# Editing a minibinder against PemK

The target was the growth inhibitor PemK from Thioalkalivibrio, possibly a single domain of that protein. Its site combined an exposed strand, neighbouring loops and nearby helical surface.

Target sequence: MRRGDIVTVAAPGAYGKPRPAVVIQGDSLNQADPSSTIVALMTSAPVDAPLLRLTVPANEETGLRTTSQVQVNRILTLPVAKVGQTIGRLNDRQMVELNRLLAVVIGLT

Starting binder, 90 residues: MKIKIEAIIEIEDEKGGVYFVLANFKDKDGDEIKELMIVPKKDAKNDDEVLQVVLDQYKKDNPDNPAFQNAKKIEYKETDKGPEAKLVSN

In silico complex, binder last:
Amino acid sequence: MRRGDIVTVAAPGAYGKPRPAVVIQGDSLNQADPSSTIVALMTSAPVDAPLLRLTVPANEETGLRTTSQVQVNRILTLPVAKVGQTIGRLNDRQMVELNRLLAVVIGLT
Amino acid sequence: MKIKIEAIIEIEDEKGGVYFVLANFKDKDGDEIKELMIVPKKDAKNDDEVLQVVLDQYKKDNPDNPAFQNAKKIEYKETDKGPEAKLVSN
């Protein structure tokens, strides 16, 4: 898996219903055979919070069934075994915006 | 599934600040999932309001989980053996 991949995850308390998430762990770590990964959760319940949300369309590239948002303020570390399958990925423009929002949220700006 | 709030950390900055909430979930297989949830201070003014934001989010995430749906609050306190958190339904 690579940074920017949209994956399904076994989120806590979800009773076996997988949730989409974006891989945000750096690829130097992803290439080092990690036991865990870092993701940002996605949701299809939109909220008007443009500093905390990245809107991502449903299409073949993203693999999403409905327009969703990356919850940039919700950062999960989970075992690789909790990652299901890669369903798509963000494009380059979405990655630039994702990186900008992450930097704002964690104070790197 | 067991939930633990490991810390609520208040961060001040020039723009008002945030709370960092460190949550840890253990599933039935013993696997550990950790979440850093960032709550802006405009959305919560104290630990109780922060935990209400957290609970409301977990209810939205887990509509089929009665432990979250029946809970009215997350009770959090520091103890001699470390921080404790539990879902309170009344």
């Amino acid at each position: 898996m690579r940074r920017g991949d949209i994956v399904t995850v076994a989120a806590p308390g979800a009773y076996g219903k997988p949730r989409p998430a974006v891989v945000i762990q750096g690829d130097s770590l992803n290439q080092a055979d990690p036991s865990s990964t870092i993701v940002a959760l996605m949701t299809s319940a939109p909220v008007d919070a443009p500093l905390l949300r990245l809107t991502v369309p449903a299409n073949e590239e993203t693999g999403l069934r409905t327009t969703s948002q990356v919850q940039v303020n919700r950062i999960l570390t989970l075992p690789v075994a909790k990652v299901g399958q890669t369903i798509g990925r963000l494009n380059d423009r979405q990655m630039v915006e994702l990186n900008r929002l992450l930097a704002v949220v964690i104070g790197l700006t | 599934m067991k939930i633990k709030i490991e810390a609520i950390i208040e961060i001040e900055d020039e723009k008002g600040g945030v709370y960092f909430v460190l949550a840890n979930f253990k599933d039935k297989d013993g696997d550990e999932i950790k979440e850093l949830m960032i709550v802006p201070k405009k959305d919560a003014k104290n630990d109780d309001e922060v935990l209400q934001v957290v609970l409301d989010q977990y209810k939205k995430d887990n509509p089929d989980n009665p432990a979250f749906q029946n809970a009215k609050k997350i009770e959090y306190k520091e103890t001699d053996k470390g921080p404790e958190a539990k879902l309170v339904s009344n």

The binder's third strand paired with the target between Asn73 and Thr77. Around that pairing, binder side chains met the target's Pro12 to Tyr15 loop and its basic residues Arg74 and Lys82. All structures and binding effects here were computed, and would need experiments to confirm them.

## Step 1: leucine at 6, glutamate at 27

The binder received leucine in place of Glu6, which had no steady target contact, and glutamate in place of Asp27, which formed a salt bridge with target Lys82. The complex was predicted to be about as tight as before, so the starting design remained the current lead. Glu27 only grazed target Pro12, Gly13 and Lys82, suggesting that the bridge was dispensable.

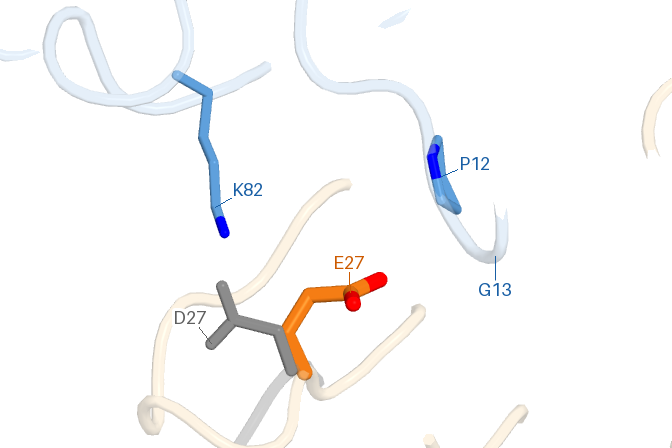
Glutamate in place of Asp27 near target Pro12, Gly13 and Lys82, with the old side chain gray, the new one orange and target residues blue. In every panel, a dashed line is a polar contact in that particular model; the discussion ignores those that don't recur across predictions.

## Step 2: glycine at 34, glutamine at 78

Next came glycine in place of Lys34, whose backbone hydrogen-bonded to that of target Thr77, and glutamine in place of Glu78, away from the interface. This variant was predicted to bind more tightly than the current lead, and both edits were carried forward. Gly34 kept the backbone bond, which needs no side chain, and Gln78 made no steady contact, so the gain had no evident source.

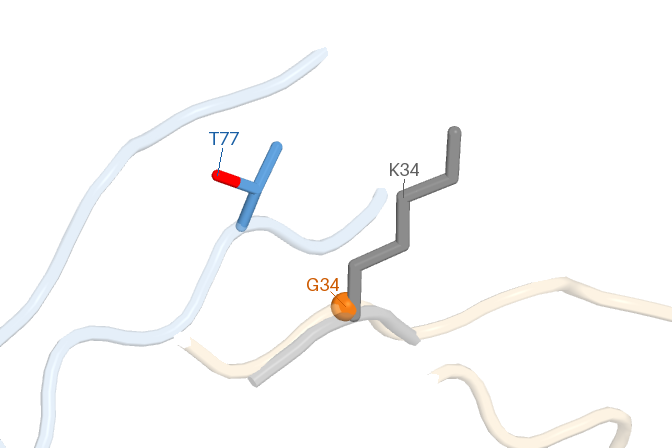
Glycine in place of Lys34, beside target Thr77.

## Step 3: leucine at 35

This step put leucine in place of Glu35, which lay against target Arg74 and Leu76 and formed a salt bridge with the arginine. The edit sharply reduced predicted affinity and was dropped. No reliable binding pose emerged. Leucine can supply hydrophobic contact but cannot balance arginine's charge, so the carboxylate was probably what was missed.

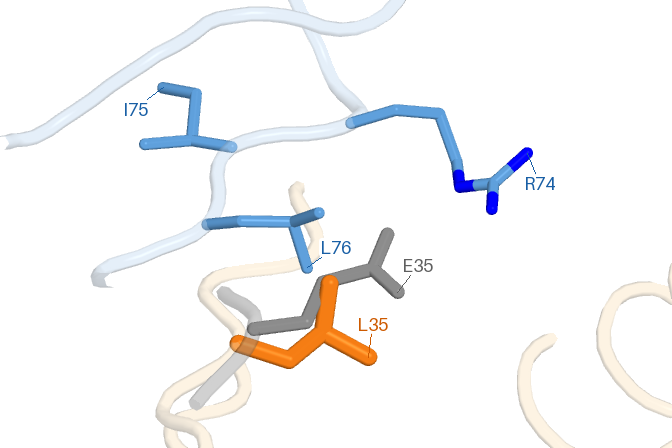
Leucine in place of Glu35, with target Arg74, Ile75 and Leu76.

## Step 4: tyrosine at 25, aspartate at 32, glutamine at 33, leucine at 38

The edits were tyrosine in place of Phe25, aspartate in place of Glu32, glutamine in place of Ile33 and leucine in place of Ile38. Phe25 had touched target Pro12, Glu32 had skimmed target Thr77 and Pro79, and Ile33 had nestled among target Pro12, Leu76 and Leu78. Ile38 had contacted target Val105 and hydrogen-bonded through its backbone to target Asn73.

The set was computed to be strongly destabilizing for binding and was discarded. The binder could not be placed with confidence. Polar groups entering the hydrophobic patch around target Pro12 were a plausible cause, though no edit was isolated.

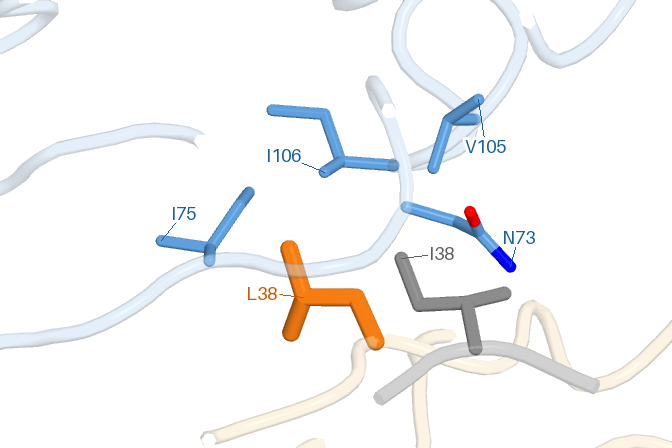
Leucine in place of Ile38, with target Asn73, Ile75, Val105 and Ile106.

## Step 5: glutamate at 57

The binder's first helix took glutamate in place of Gln57, which rested against target Arg74. Predicted binding went up, and this became the current lead. Glu57 formed a salt bridge with Arg74, joining binder Glu35 and Asp61 around it. Adding charge with almost no change in shape apparently outweighed a lost hydrogen bond between Asp61 and target Arg19.

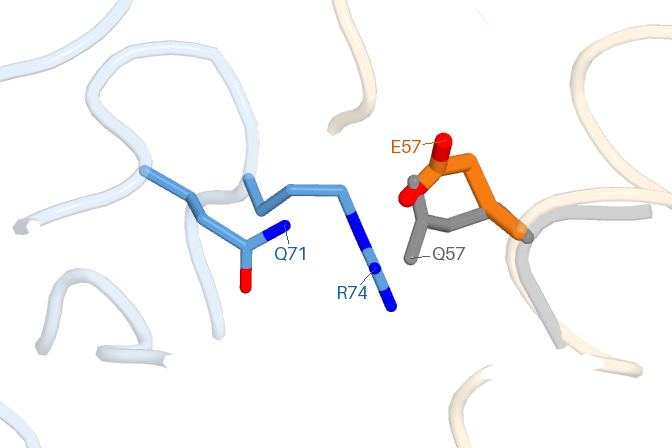
Glutamate in place of Gln57, with target Gln71 and Arg74.

## Step 6: methionine at 27

Here the edit was methionine in place of Asp27, the partner of target Lys82. The modelled interface was about as good as the current lead's, and the edit was not kept. Met27 leaned on target Pro12. As in step 1, losing the bridge seemed to cost little, perhaps because binder Asp31 also served that lysine.

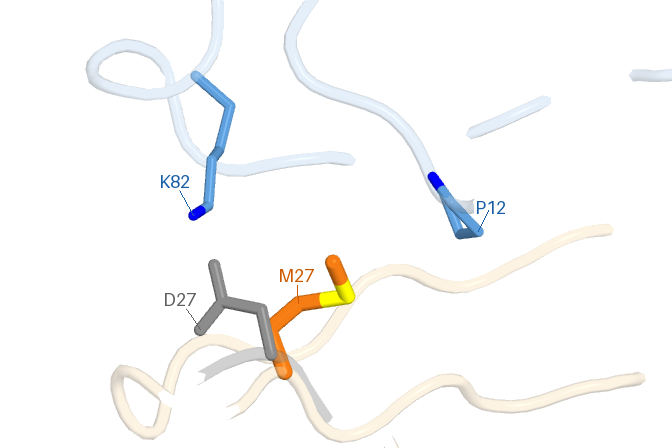
Methionine in place of Asp27, with target Pro12 and Lys82.

## Step 7: asparagine at 13, proline at 14, methionine at 23 and 27

Methionine in place of Asp27 returned alongside asparagine in place of Asp13, proline in place of Glu14 and methionine in place of Ala23. Of the old residues, only Asp27 had held the target, at Lys82. The complex was expected to be tighter, and all four edits were carried forward.

Met27 again met target Pro12, the other new residues made no steady contact, and binder Phe20 now reached target Ile106. Since Met27 alone had been neutral, the others probably contributed indirectly, perhaps by reshaping the binder's loop or core.

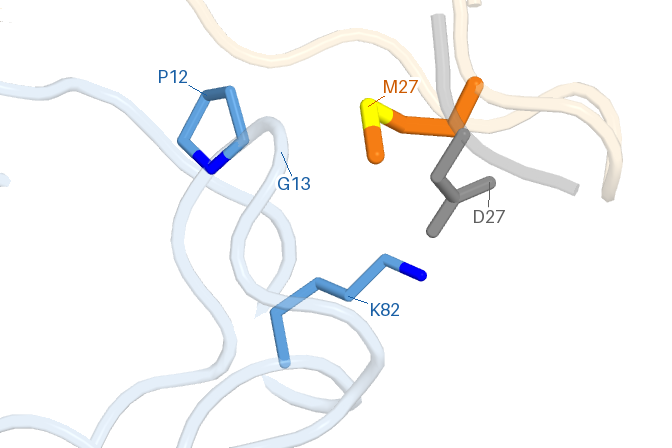
Methionine in place of Asp27, with target Pro12, Gly13 and Lys82.

## Step 8: isoleucine at 25, histidine at 31, aspartate at 40, leucine at 65

This step combined isoleucine in place of Phe25, histidine in place of Asp31, aspartate in place of Pro40 and leucine in place of Asn65. Phe25 had covered target Pro12, Asp31 had touched target Pro79 and bridged to Lys82, Pro40 had met target Leu52, and Asn65 had hydrogen-bonded to target Gly13 and Tyr15.

The variant was predicted to bind far more loosely and was set aside. Ile25 still touched target Pro12, but His31 met Lys82 without a salt bridge, while Asp40 and Leu65 lost contact. Any of these changes could have contributed.

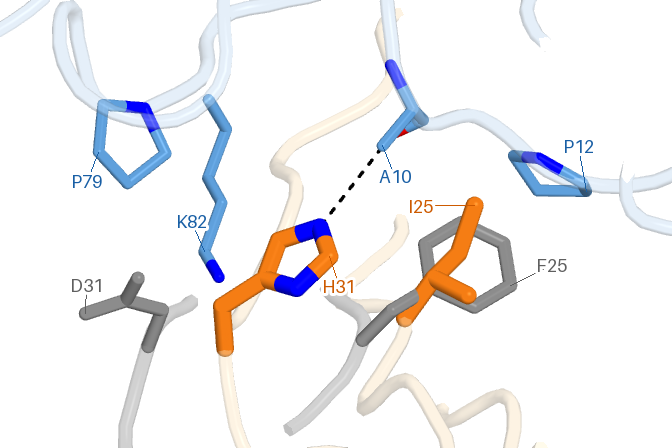
Histidine in place of Asp31 and isoleucine in place of Phe25, with target Ala10, Pro12, Pro79 and Lys82.

## Step 9: leucine at 29

A binder loop took leucine in place of Asp29, which by now formed a salt bridge with target Lys82. Computed affinity fell steeply, and the current lead stood. Leu29 found no partner, and binder Asp31 slipped off target Pro79. With position 27 already uncharged, this acid may have been hard to spare; aspartate also suits tight turns better than leucine does.

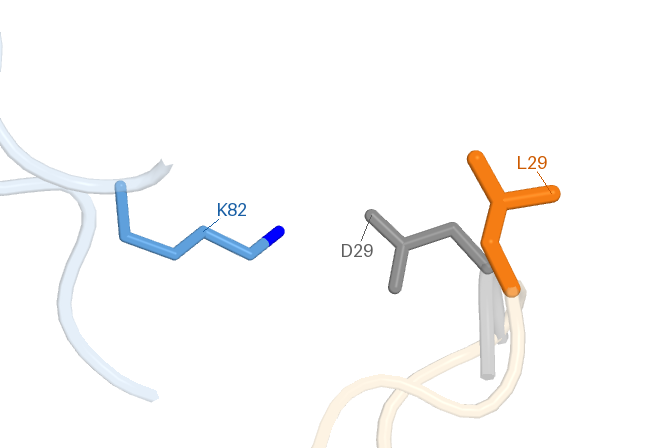
Leucine in place of Asp29, with target Lys82.

## Step 10: leucine at 20, threonine at 25

The binder was given leucine in place of Phe20, which touched target Ile106, and threonine in place of Phe25, which touched target Pro12. The pair was predicted to destabilize the complex severely and was not retained. Leu20 lost contact, Thr25 still met Pro12, and binder Asn65 lost contacts with the target loop. The smaller side chains probably filled these hydrophobic surfaces poorly, though their effects could not be separated.

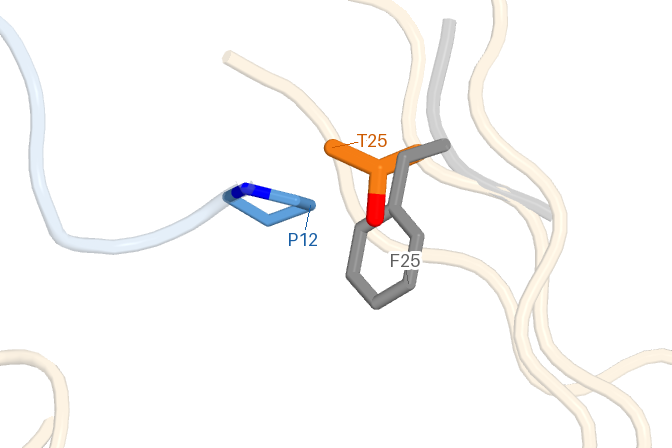
Threonine in place of Phe25, with target Pro12.

## Step 11: phenylalanine at 62

This step put phenylalanine in place of Asn62, which touched target Gly13 and hydrogen-bonded to the backbone of Ala14. Modelled binding went down, and the edit was dropped. The ring lay against target Pro12 and Gly13, but the Ala14 bond vanished, as did binder Asn65's bond to Gly13. Exposed backbone here appeared to prefer a polar partner.

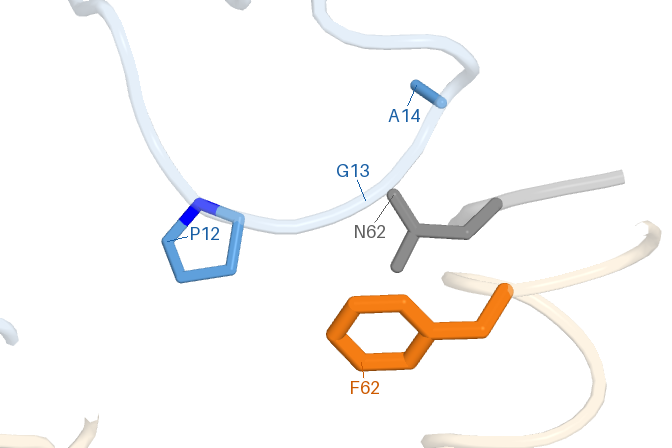
Phenylalanine in place of Asn62, with target Pro12, Gly13 and Ala14.

## Step 12: histidine at 15

The edit was histidine in place of Lys15, a loop residue without steady target contact. The predicted interface improved, making this the current lead. His15 only brushed target Val104 and Thr109, too little to explain the gain convincingly.

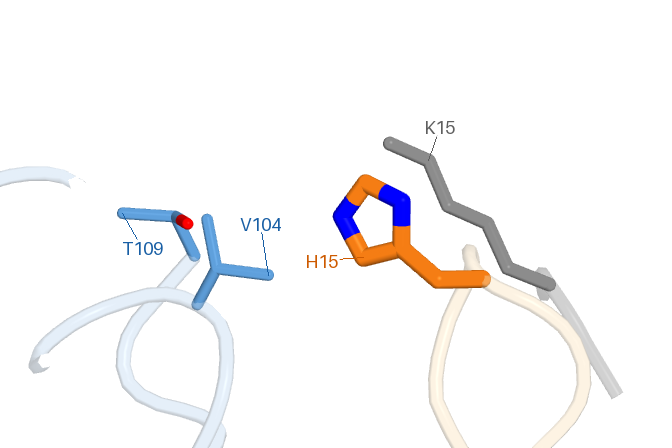
Histidine in place of Lys15, with target Val104 and Thr109.

## Step 13: alanine at 27, valine at 34, glutamine at 35 and 64

The binder received alanine in place of Met27, valine in place of Gly34, and glutamine in place of both Glu35 and Asp64. Met27 had grazed target Pro12, Gly34 had paired with target Thr77, Glu35 had touched target Leu76 and bridged to Arg74, and Asp64 had bridged to target Lys17.

The modelled complex was much looser, and nothing was kept. Ala27 lost contact and Val34 preserved the backbone bond, while neither glutamine could sustain a salt bridge. Gln35 held only target Leu76, which fitted the need for charge inferred in step 3 without isolating it.

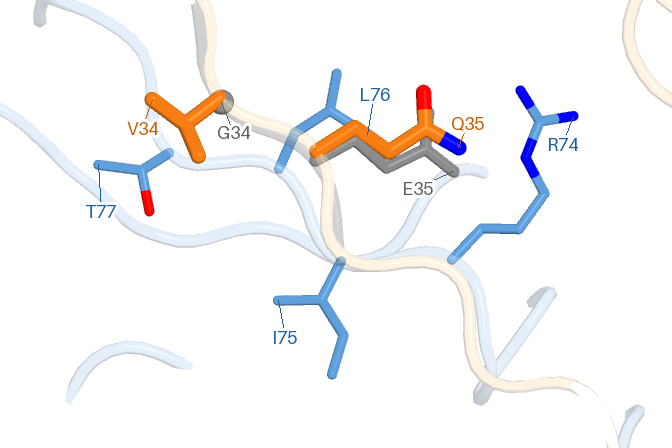
Glutamine in place of Glu35 and valine in place of Gly34, with target Arg74, Ile75, Leu76 and Thr77.

## Step 14: phenylalanine at 62

Phenylalanine in place of Asn62, the hydrogen-bond partner of target Ala14, was tried on the newer lead. It was expected to bind more loosely and was not adopted. The ring touched target Pro12, Gly13 and Ala14, and binder Glu57 lost a hydrogen bond to target Gln71. Again, broader contact seemed a poor exchange for polar bonds.

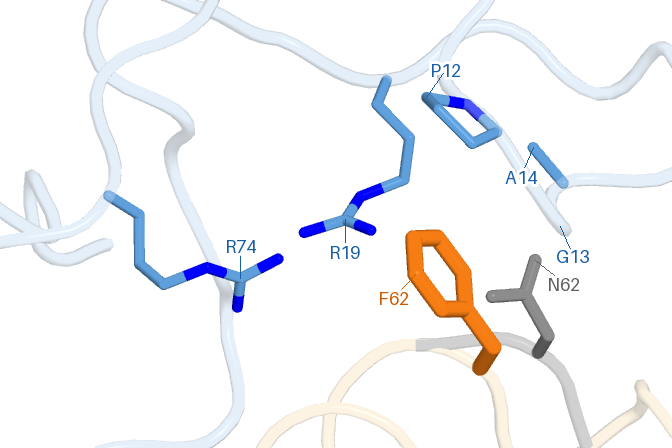
Phenylalanine in place of Asn62, with target Pro12, Gly13, Ala14, Arg19 and Arg74.

## Step 15: phenylalanine at 15 and 62, aspartate at 65, isoleucine at 88

The edits were phenylalanine in place of both His15 and Asn62, aspartate in place of Asn65 and isoleucine in place of Val88. His15 had skimmed target Val104 and Thr109, the asparagines had hydrogen-bonded to the target's Gly13 to Tyr15 stretch, and Val88 had made no steady contact.

Together they reduced predicted affinity and were discarded. Phe15 and Ile88 changed little, Phe62 lay on target Pro12 and Gly13, and Asp65 hardly reached Tyr15. The lost hydrogen bonds were the likeliest cause, and Phe62 alone might have sufficed.

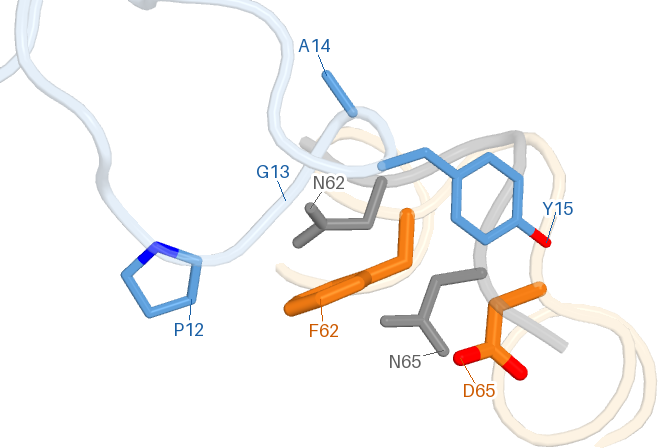
Phenylalanine in place of Asn62 and aspartate in place of Asn65, with target Pro12, Gly13, Ala14 and Tyr15.

## Step 16: leucine at 58

The first helix took leucine in place of Tyr58, which lightly touched target Arg74. This was computed to be destabilizing for binding, so the tyrosine stayed. Leu58 made no steady contact and its neighbours rearranged, binder Glu57 losing target Gln71 and binder Asn62 no longer resting on target Gly13. The ring may have helped position the helix.

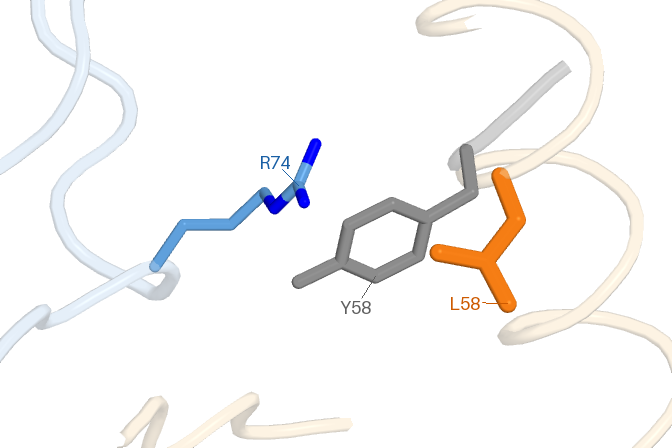
Leucine in place of Tyr58, with target Arg74.

## Step 17: isoleucine at 26

Next came isoleucine in place of Lys26, a strand residue with no steady target contact. Predicted binding stayed put, as did the current lead. Ile26 was equally uninvolved, and binder Met1 lost its touch on target Gly13 at no apparent cost.

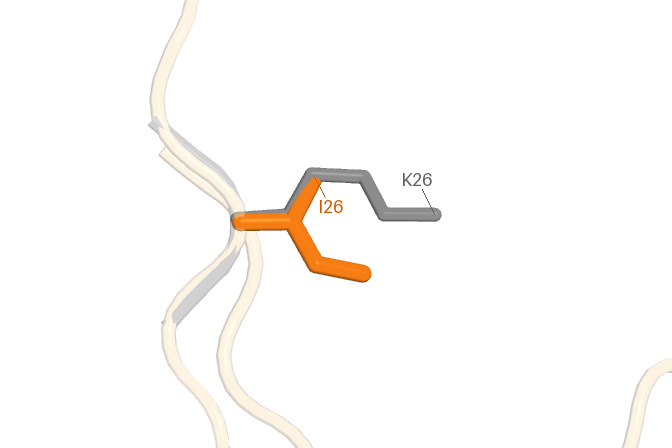
Isoleucine in place of Lys26, with no target residue close enough to draw.

## Step 18: lysine at 32, aspartate at 65

This step paired lysine in place of Glu32, which skimmed target Thr77, Leu78 and Pro79, with aspartate in place of Asn65, hydrogen-bonded to target Gly13 and Tyr15. The modelled interface was worse, and neither edit was kept. Lys32 remained peripheral, while Asp65 lay against Tyr15 without those bonds. Aspartate lacks asparagine's hydrogen-bond donor, a plausible cause, although placing lysine near a basic surface could also have mattered.

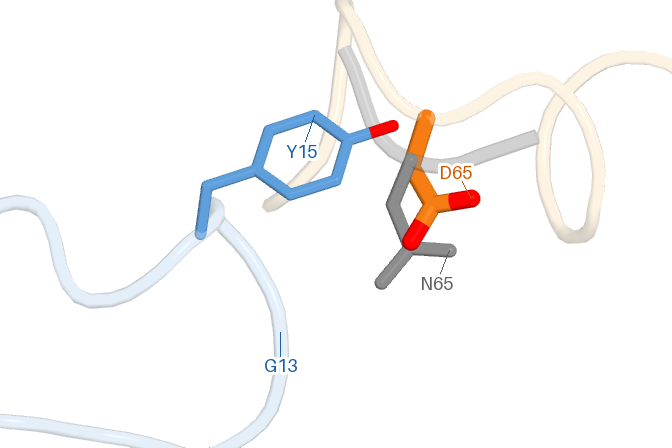
Aspartate in place of Asn65, with target Gly13 and Tyr15.

## Step 19: glutamate at 80

The edit was glutamate in place of Asp80, in a loop clear of the target. The complex was predicted to be about as tight as before, and the current lead was retained. Glu80 kept the charge and likewise made no steady contact.

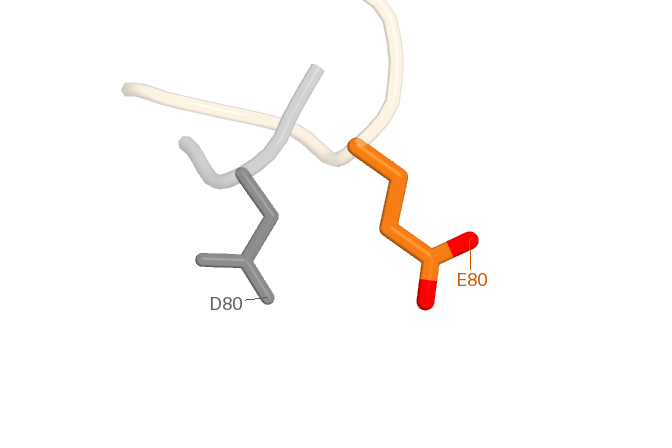
Glutamate in place of Asp80, with the old binder laid onto the new pose and no target residue close enough to draw.

## The final design

The best design came from step 12 and was predicted to bind far better than the start, with a confidently modelled interface. It carried Asn13, Pro14, His15, Met23, Met27, Gly34, Glu57 and Gln78.

Final sequence: MKIKIEAIIEIENPHGGVYFVLMNFKMKDGDEIGELMIVPKKDAKNDDEVLQVVLDEYKKDNPDNPAFQNAKKIEYKQTDKGPEAKLVSN

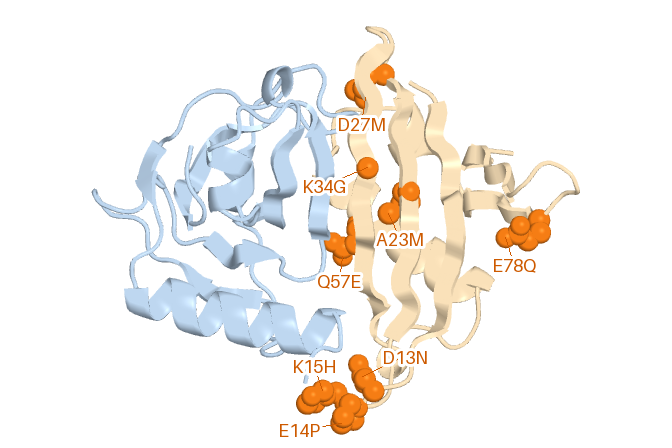
The final complex, with the target pale blue, the binder pale orange and side chains that differ from the start as orange spheres.

## What PemK wants from a binder

The predictions favored a strand that paired with target Asn73, Ile75 and Thr77 through the backbones of binder residues 38, 36 and 34, with acids facing the surrounding basic residues. Target Arg74 suited binder Glu35, Glu57 and Asp61, with Tyr58 nearby. Target Lys82 suited binder Asp29 and Asp31, whereas position 27 did not need its charge. Binder Asp64 paired with target Lys17, though it was never tested alone.

The favored designs also kept binder Phe25 and Ile33 over target Pro12, Phe20 on Ile106, Ile38 on Val105 and Pro40 on Leu52, although these were only changed in combination. The target's Gly13 to Tyr15 stretch appeared to want small hydrogen-bonding amides, supplied by binder Asn62 and Asn65.

The predictions argued most clearly against hydrophobic replacements for binder Glu35 or Asp29, an aromatic ring at 62, and leucine at 58. More tentatively, they discouraged shrinking the phenylalanines or giving up the amide at 65.